Substitutions in a minibinder against a phage head-tail joining protein

The target, a phage head-tail joining protein from Alphaproteobacteria: MGDPRLTAKARDKRILIETETGGSDGFGHKPINTEWNAVANPWANIAYGSGSEQREAAQIGGSQTASFAVLNSGETKTVSVRDRIRYPLSDPDPAKWPAWEISAVAELGFNEGFAFTATRVAA

The starting minibinder, 92 residues long: QDEELNEIINKNAKSILIQIDILLDGKGYPRYDGEDLPKAFRKKVKKLKKFMKEDPKIKKEFKEIIKRNKEIHGELKLPKILKKVLKEVENQ

In silico complex, binder last:
Amino acid sequence: MGDPRLTAKARDKRILIETETGGSDGFGHKPINTEWNAVANPWANIAYGSGSEQREAAQIGGSQTASFAVLNSGETKTVSVRDRIRYPLSDPDPAKWPAWEISAVAELGFNEGFAFTATRVAA
Amino acid sequence: QDEELNEIINKNAKSILIQIDILLDGKGYPRYDGEDLPKAFRKKVKKLKKFMKEDPKIKKEFKEIIKRNKEIHGELKLPKILKKVLKEVENQ
Repeated sequence: MGDPRLTAKARDKRILIETETGGSDGFGHKPINTEWNAVANPWANIAYGSGSEQREAAQIGGSQTASFAVLNSGETKTVSVRDRIRYPLSDPDPAKWPAWEISAVAELGFNEGFAFTATRVAA
Repeated sequence: QDEELNEIINKNAKSILIQIDILLDGKGYPRYDGEDLPKAFRKKVKKLKKFMKEDPKIKKEFKEIIKRNKEIHGELKLPKILKKVLKEVENQ
């Protein structure tokens, strides 16, 4: 329809989007009882940079970056740069699913979806 | 995600339920007879029991996740912690 990344064929990877919840009400110096909680489990198109861009980042020790495009929904519209993405979801231990920190949120089309720019967190 | 999951206010419980659904749907748990969920996640599942006492919608959604995955995958051998929790909530 609008953005080619938002077709059903293009959105062929399952991702998990998490938000950090809990913690102190502002009296503590560090949040206590905070944890990441899943808020959406959408299908996404995942776009990496070119092979040369990925090789260059690896040579200088940079983190891998990707764009995750998802449809607009009640859940995905709430996603912000404070949230994170888990992908791939293939490990039988959820704690081992790679995490990606969201650095930017861009609207796609006229309220059709979102592209999340995110960088893989070193394990 | 179905409509009942979206009615659950407790985000921690919702997160645990989503992860259970992912594990059952995408991985074919257990992969072998006698396999259980990882230790850290088993603790989360035990915590879910407390949330079920506080909100029956959480218990209902847990049962529906198990039912739905059995329907999709045919006979589904559940990890031990899930079998235990399911038995407890059915015996209310």

The binder's first helix lies across a site with a polar part, around target Glu35 and Asn37, and a hydrophobic part that includes Leu16, Leu89, Pro94 and Trp97. The binder's following loop and second helix add further contacts. Binding has not been measured, and all structures and outcomes here are computed predictions. Each variant is built on the best design so far and compared with it, and only improvements are carried forward.

1. Q: Is the I22F variant expected to keep, gain or lose binding? A: Likely to lose a great deal. Binder Ile22, in the first helix, nestles among target Leu16, Asn41, Leu89 and Trp97. With phenylalanine the binder cannot be placed reliably, perhaps because the ring is too bulky for this niche.

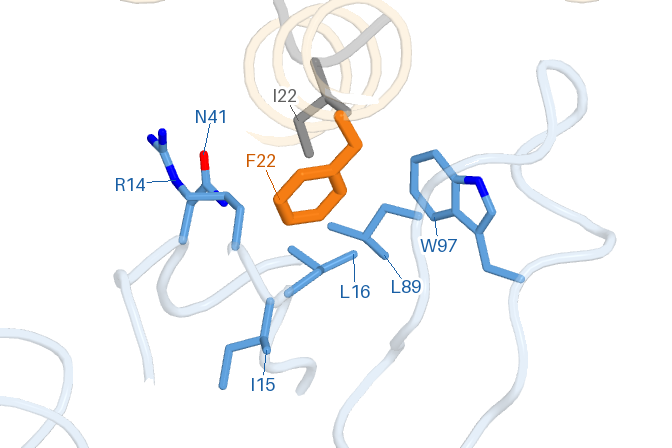
I22F, with the old side chain gray, the new one orange, and target residues including Leu16, Leu89 and Trp97 blue. These views use one predicted model apiece and draw its polar contacts as dashes; some don't hold up in repeat predictions, and the text doesn't count them.

2. Q: With P38F, is binding tightened or loosened? A: Greatly loosened, the prediction says. Binder Pro38 sits in the loop against target Asp93, and the variant has no dependable bound arrangement. Proline restricts the backbone, so phenylalanine may relax the loop while also crowding it.

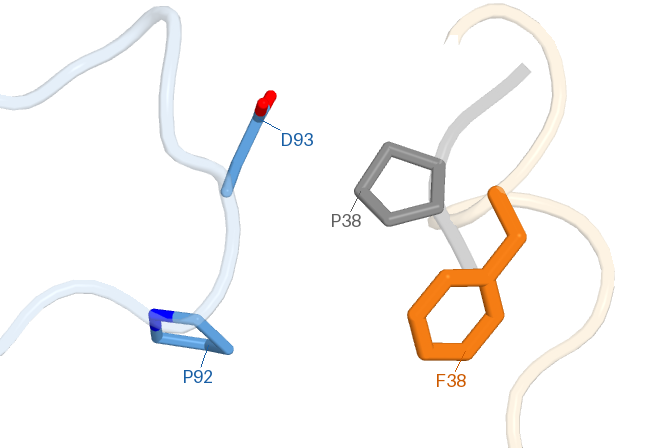
P38F beside target Pro92 and Asp93.

3. Q: Is the K11G variant a gain or a loss for binding? A: A predicted loss. Binder Lys11 only grazes target Thr21 and Asn37, yet glycine leaves the complex uncertain. Glycine tends to destabilize helices, so the cost may fall on the first helix itself.

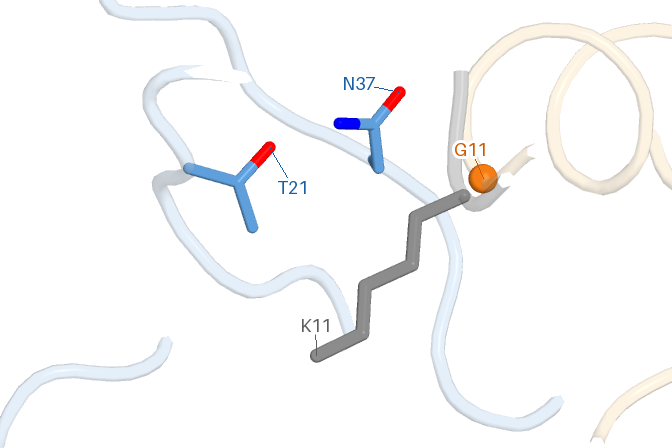
K11G beside target Thr21 and Asn37.

4. Q: What is the verdict on L23H: a help, a hindrance or neither? A: A hindrance to modelled binding. Leu23, in the binder's first helix, rests against target Pro92 and Pro94. Histidine yields no trustworthy placement, plausibly because a polar ring suits these nonpolar surfaces less well.

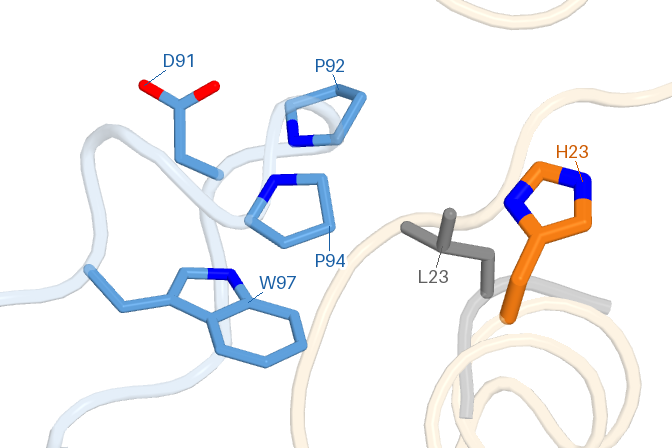
L23H near target Pro92, Pro94 and Trp97.

5. Q: For binding, is the K47H variant an upgrade or a downgrade? A: A predicted downgrade. Lys47, in the binder's second helix, forms a salt bridge with target Glu35. Histidine, shorter and mostly uncharged, probably cannot replace that pairing, and the binder's position becomes doubtful.

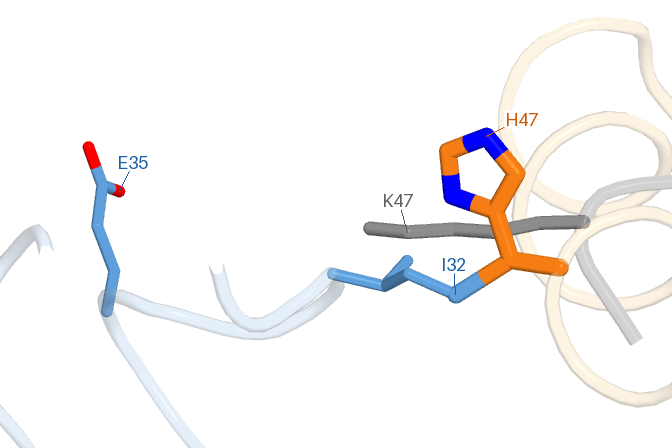
K47H with target Ile32 and Glu35.

6. Q: Good or bad for binding: I22Y? A: Very bad, as computed. Isoleucine's fit against target Leu16, Leu89 and Trp97 gives way to an unsettled complex. Tyrosine fares much as phenylalanine does, which strengthens the inference that aromatic rings are too large here.

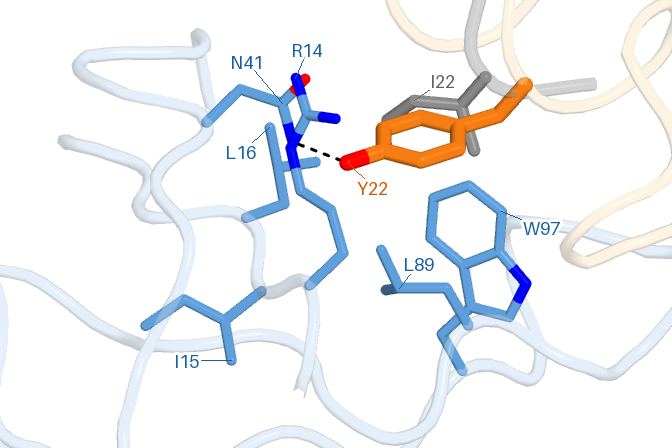
I22Y among target Leu16, Asn41, Leu89 and Trp97.

7. Q: Should we expect the R31E variant to keep, gain or lose binding? A: It is expected to lose binding. Arg31, in the binder's loop, has no consistent target partner in the starting design, and the variant cannot be positioned with confidence. The contacts do not explain this result.

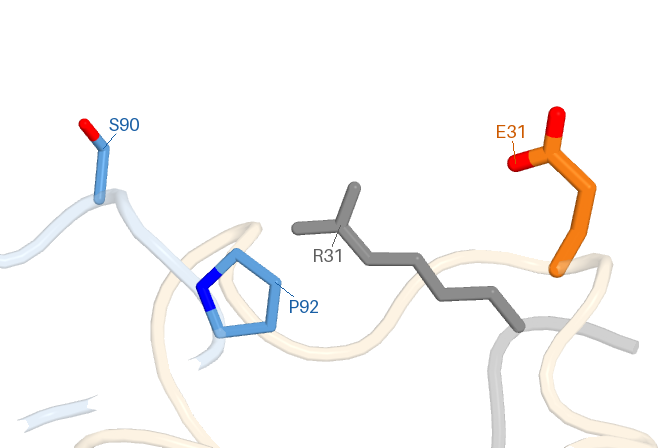
R31E with target Ser90 and Pro92.

8. Q: Does S15D tighten or loosen binding? A: It loosens predicted binding sharply. Ser15, in the binder's first helix, fits against target Asn37 and Ala38 and hydrogen-bonds to the Ala38 backbone. Aspartate leaves the docking unresolved, possibly because it brings a charge into a tight space and removes the hydroxyl.

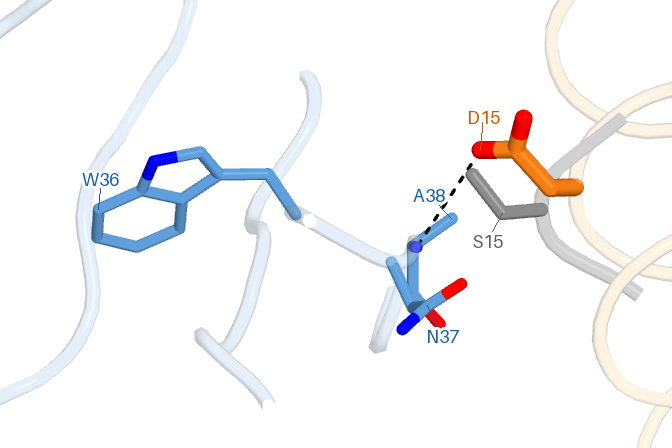
S15D beside target Trp36, Asn37 and Ala38.

9. Q: Would you call S15E a gain or a loss for binding? A: A large computed loss. Serine's bond to the target Ala38 backbone has no clear successor, since the complex is again uncertain. Extra reach apparently does not make an acid acceptable here.

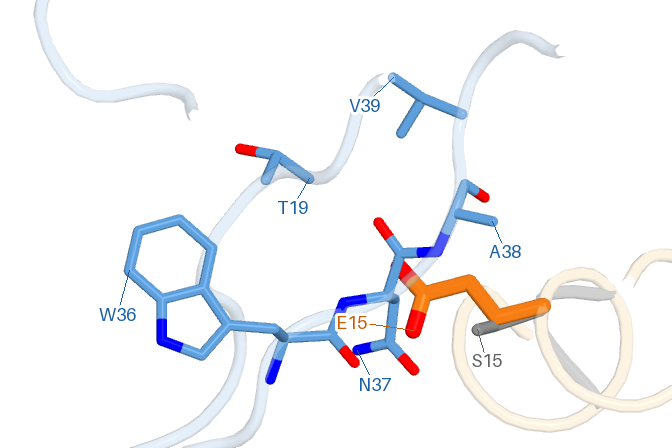
S15E laid onto the earlier design's pose, near target Asn37, Ala38 and Val39.

10. Q: Is N12D a help, a hindrance or neither for binding? A: A predicted hindrance. Asn12, in the binder's first helix, hydrogen-bonds to target Glu35. Aspartate gives no reliable arrangement. Although similar in shape, it cannot donate that bond and would probably repel the glutamate.

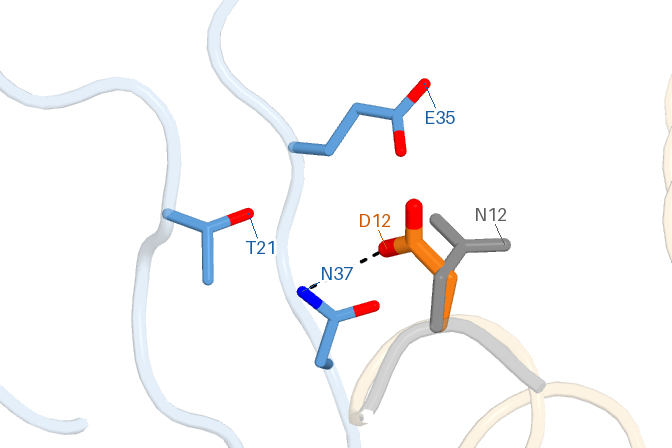
N12D with target Thr21, Glu35 and Asn37.

11. Q: Is the K27S variant an upgrade or a downgrade? A: A downgrade in expected binding. Lys27, in the binder's loop, merely brushes target Ser90, and with serine the binder's placement is unclear. So faint a contact does little to explain the decline.

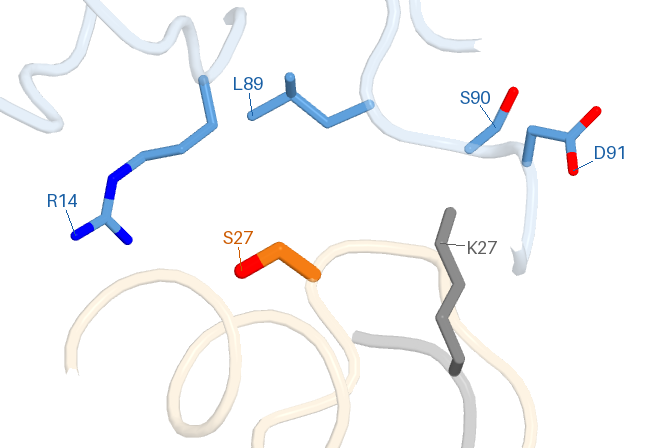
K27S laid onto the earlier design's pose, near target Arg14, Ser90 and Asp91.

12. Q: Is P38A good or bad for binding? A: Bad, in the prediction. The proline that meets target Asp93 is gone, and no convincing complex emerges. Alanine costs less than phenylalanine, suggesting that losing proline matters and that added bulk makes things worse.

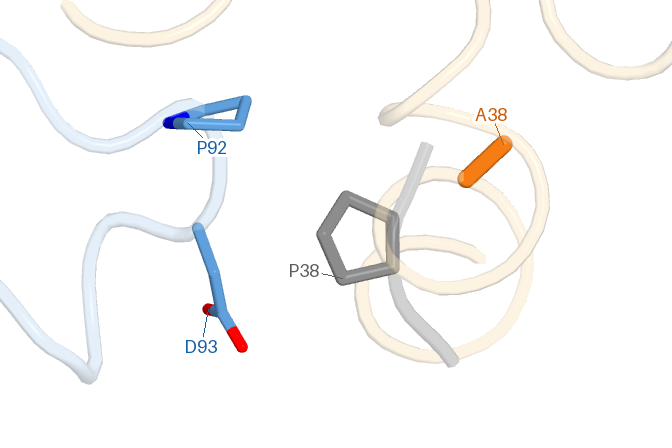
P38A laid onto the earlier design's pose, beside target Pro92 and Asp93.

13. Q: Is the S15Y variant predicted to keep, gain or lose binding? A: Likely to lose it. Serine's close fit at target Asn37 and Ala38 gives way to a doubtful placement. Tyrosine is probably too large, but it does less harm than either acid, so charge seems to matter as well as size.

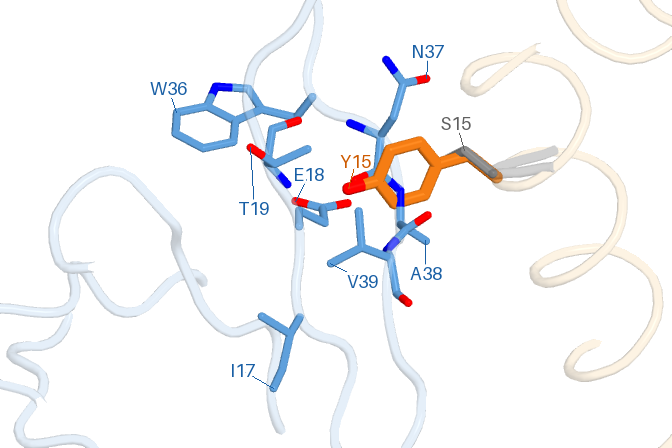
S15Y laid onto the earlier design's pose, near target Thr19, Asn37 and Ala38.

14. Q: With L17I, is binding tightened or loosened? A: Greatly tightened, as modelled, and this variant replaces the start as the best design so far. Neither leucine nor isoleucine at this first-helix position keeps in contact with the target. The binder shifts, however: its Ile8 now meets target Gly22, Gly23 and Pro31, while its Tyr29 leaves target Pro92. The effect appears indirect, perhaps arising from altered packing within the binder.

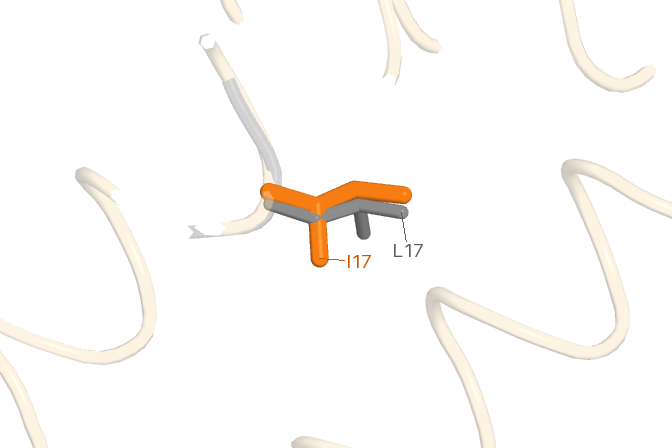
L17I, with no target residue close enough to be drawn.

15. Q: Is adding Q19I a gain or a loss for binding? A: A predicted gain, so it is carried forward with L17I. Gln19, in the binder's first helix, leans on target Trp97, whereas isoleucine meets both Trp97 and Pro94. A nonpolar side chain plausibly suits these rings better. Elsewhere, binder Lys27 is no longer near the like-charged target Arg14, and binder Tyr29 parts from target Pro88 and Leu89.

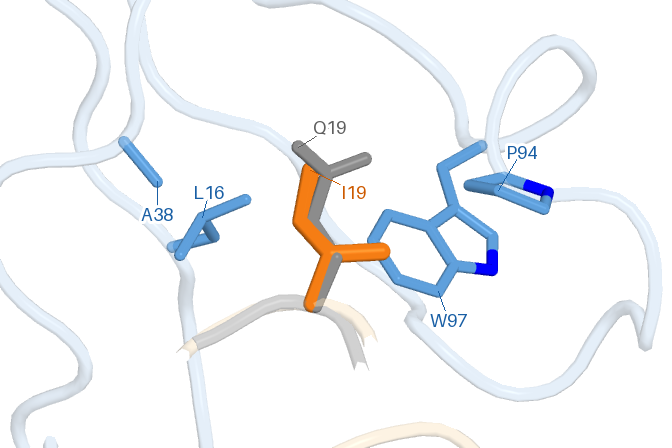
Q19I with target Leu16, Ala38, Pro94 and Trp97.

16. Q: What is your verdict on I19L: a help, a hindrance or neither? A: A severe hindrance to predicted binding, so Ile19 stays. Leucine still touches target Trp97 but misses Pro94. Binder Asn12 also loses its hydrogen bond to target Glu35, and binder Leu23 leaves Trp97. New contacts from binder Tyr29 to target Leu89 and binder Lys50 to target Phe27 do not compensate. Shape seems to count beyond hydrophobicity, since isoleucine branches nearer the backbone than its isomer leucine.

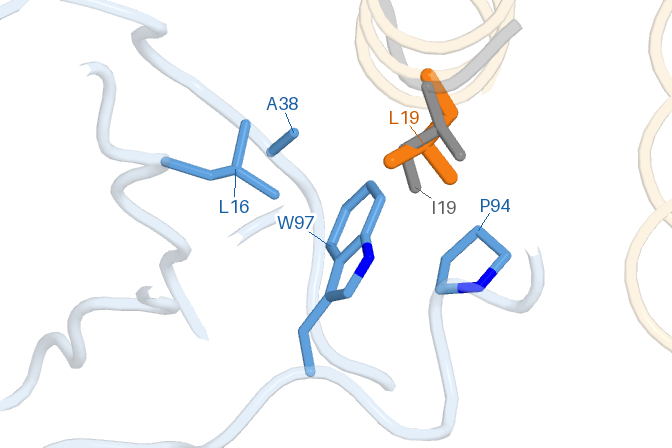
I19L with target Leu16, Ala38, Pro94 and Trp97.

The best design overall carries L17I and Q19I. Its interface is confidently modelled, and it is predicted to bind far better than the start.

Its sequence: QDEELNEIINKNAKSIIIIIDILLDGKGYPRYDGEDLPKAFRKKVKKLKKFMKEDPKIKKEFKEIIKRNKEIHGELKLPKILKKVLKEVENQ

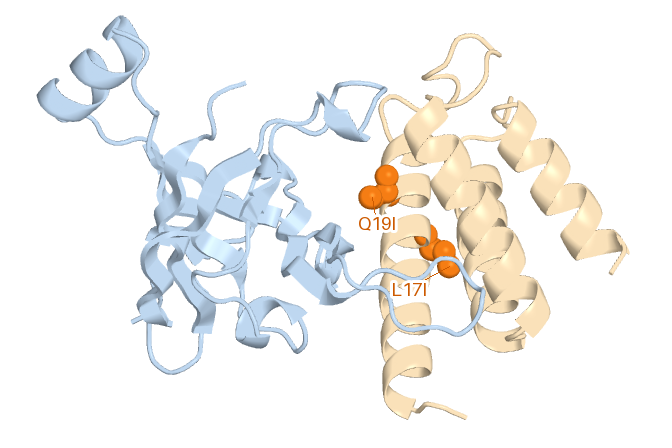
The whole final complex, with the target pale blue, the binder pale orange, and the side chains changed by L17I and Q19I as orange spheres.

The predictions favor a first helix that offers aliphatic side chains to the target's hydrophobic patch: binder Ile19 and Leu23 against target Pro94 and Trp97, and binder Ile22 among target Leu16, Leu89 and Trp97. The polar part favors a small, neutral binder Ser15 at the target Ala38 backbone, with the binder's hydrogen-bond donor Asn12 and positive Lys47 facing target Glu35. The binder also does best with Pro38, Lys27 and Arg31 kept in its loop, and with Ile17, although that residue has no steady target contact.

On the binder, the predictions advise against aromatic rings at 22, acids or tyrosine at 15, aspartate at 12, glycine at 11, histidine at 23 or 47, and even the seemingly conservative leucine at 19.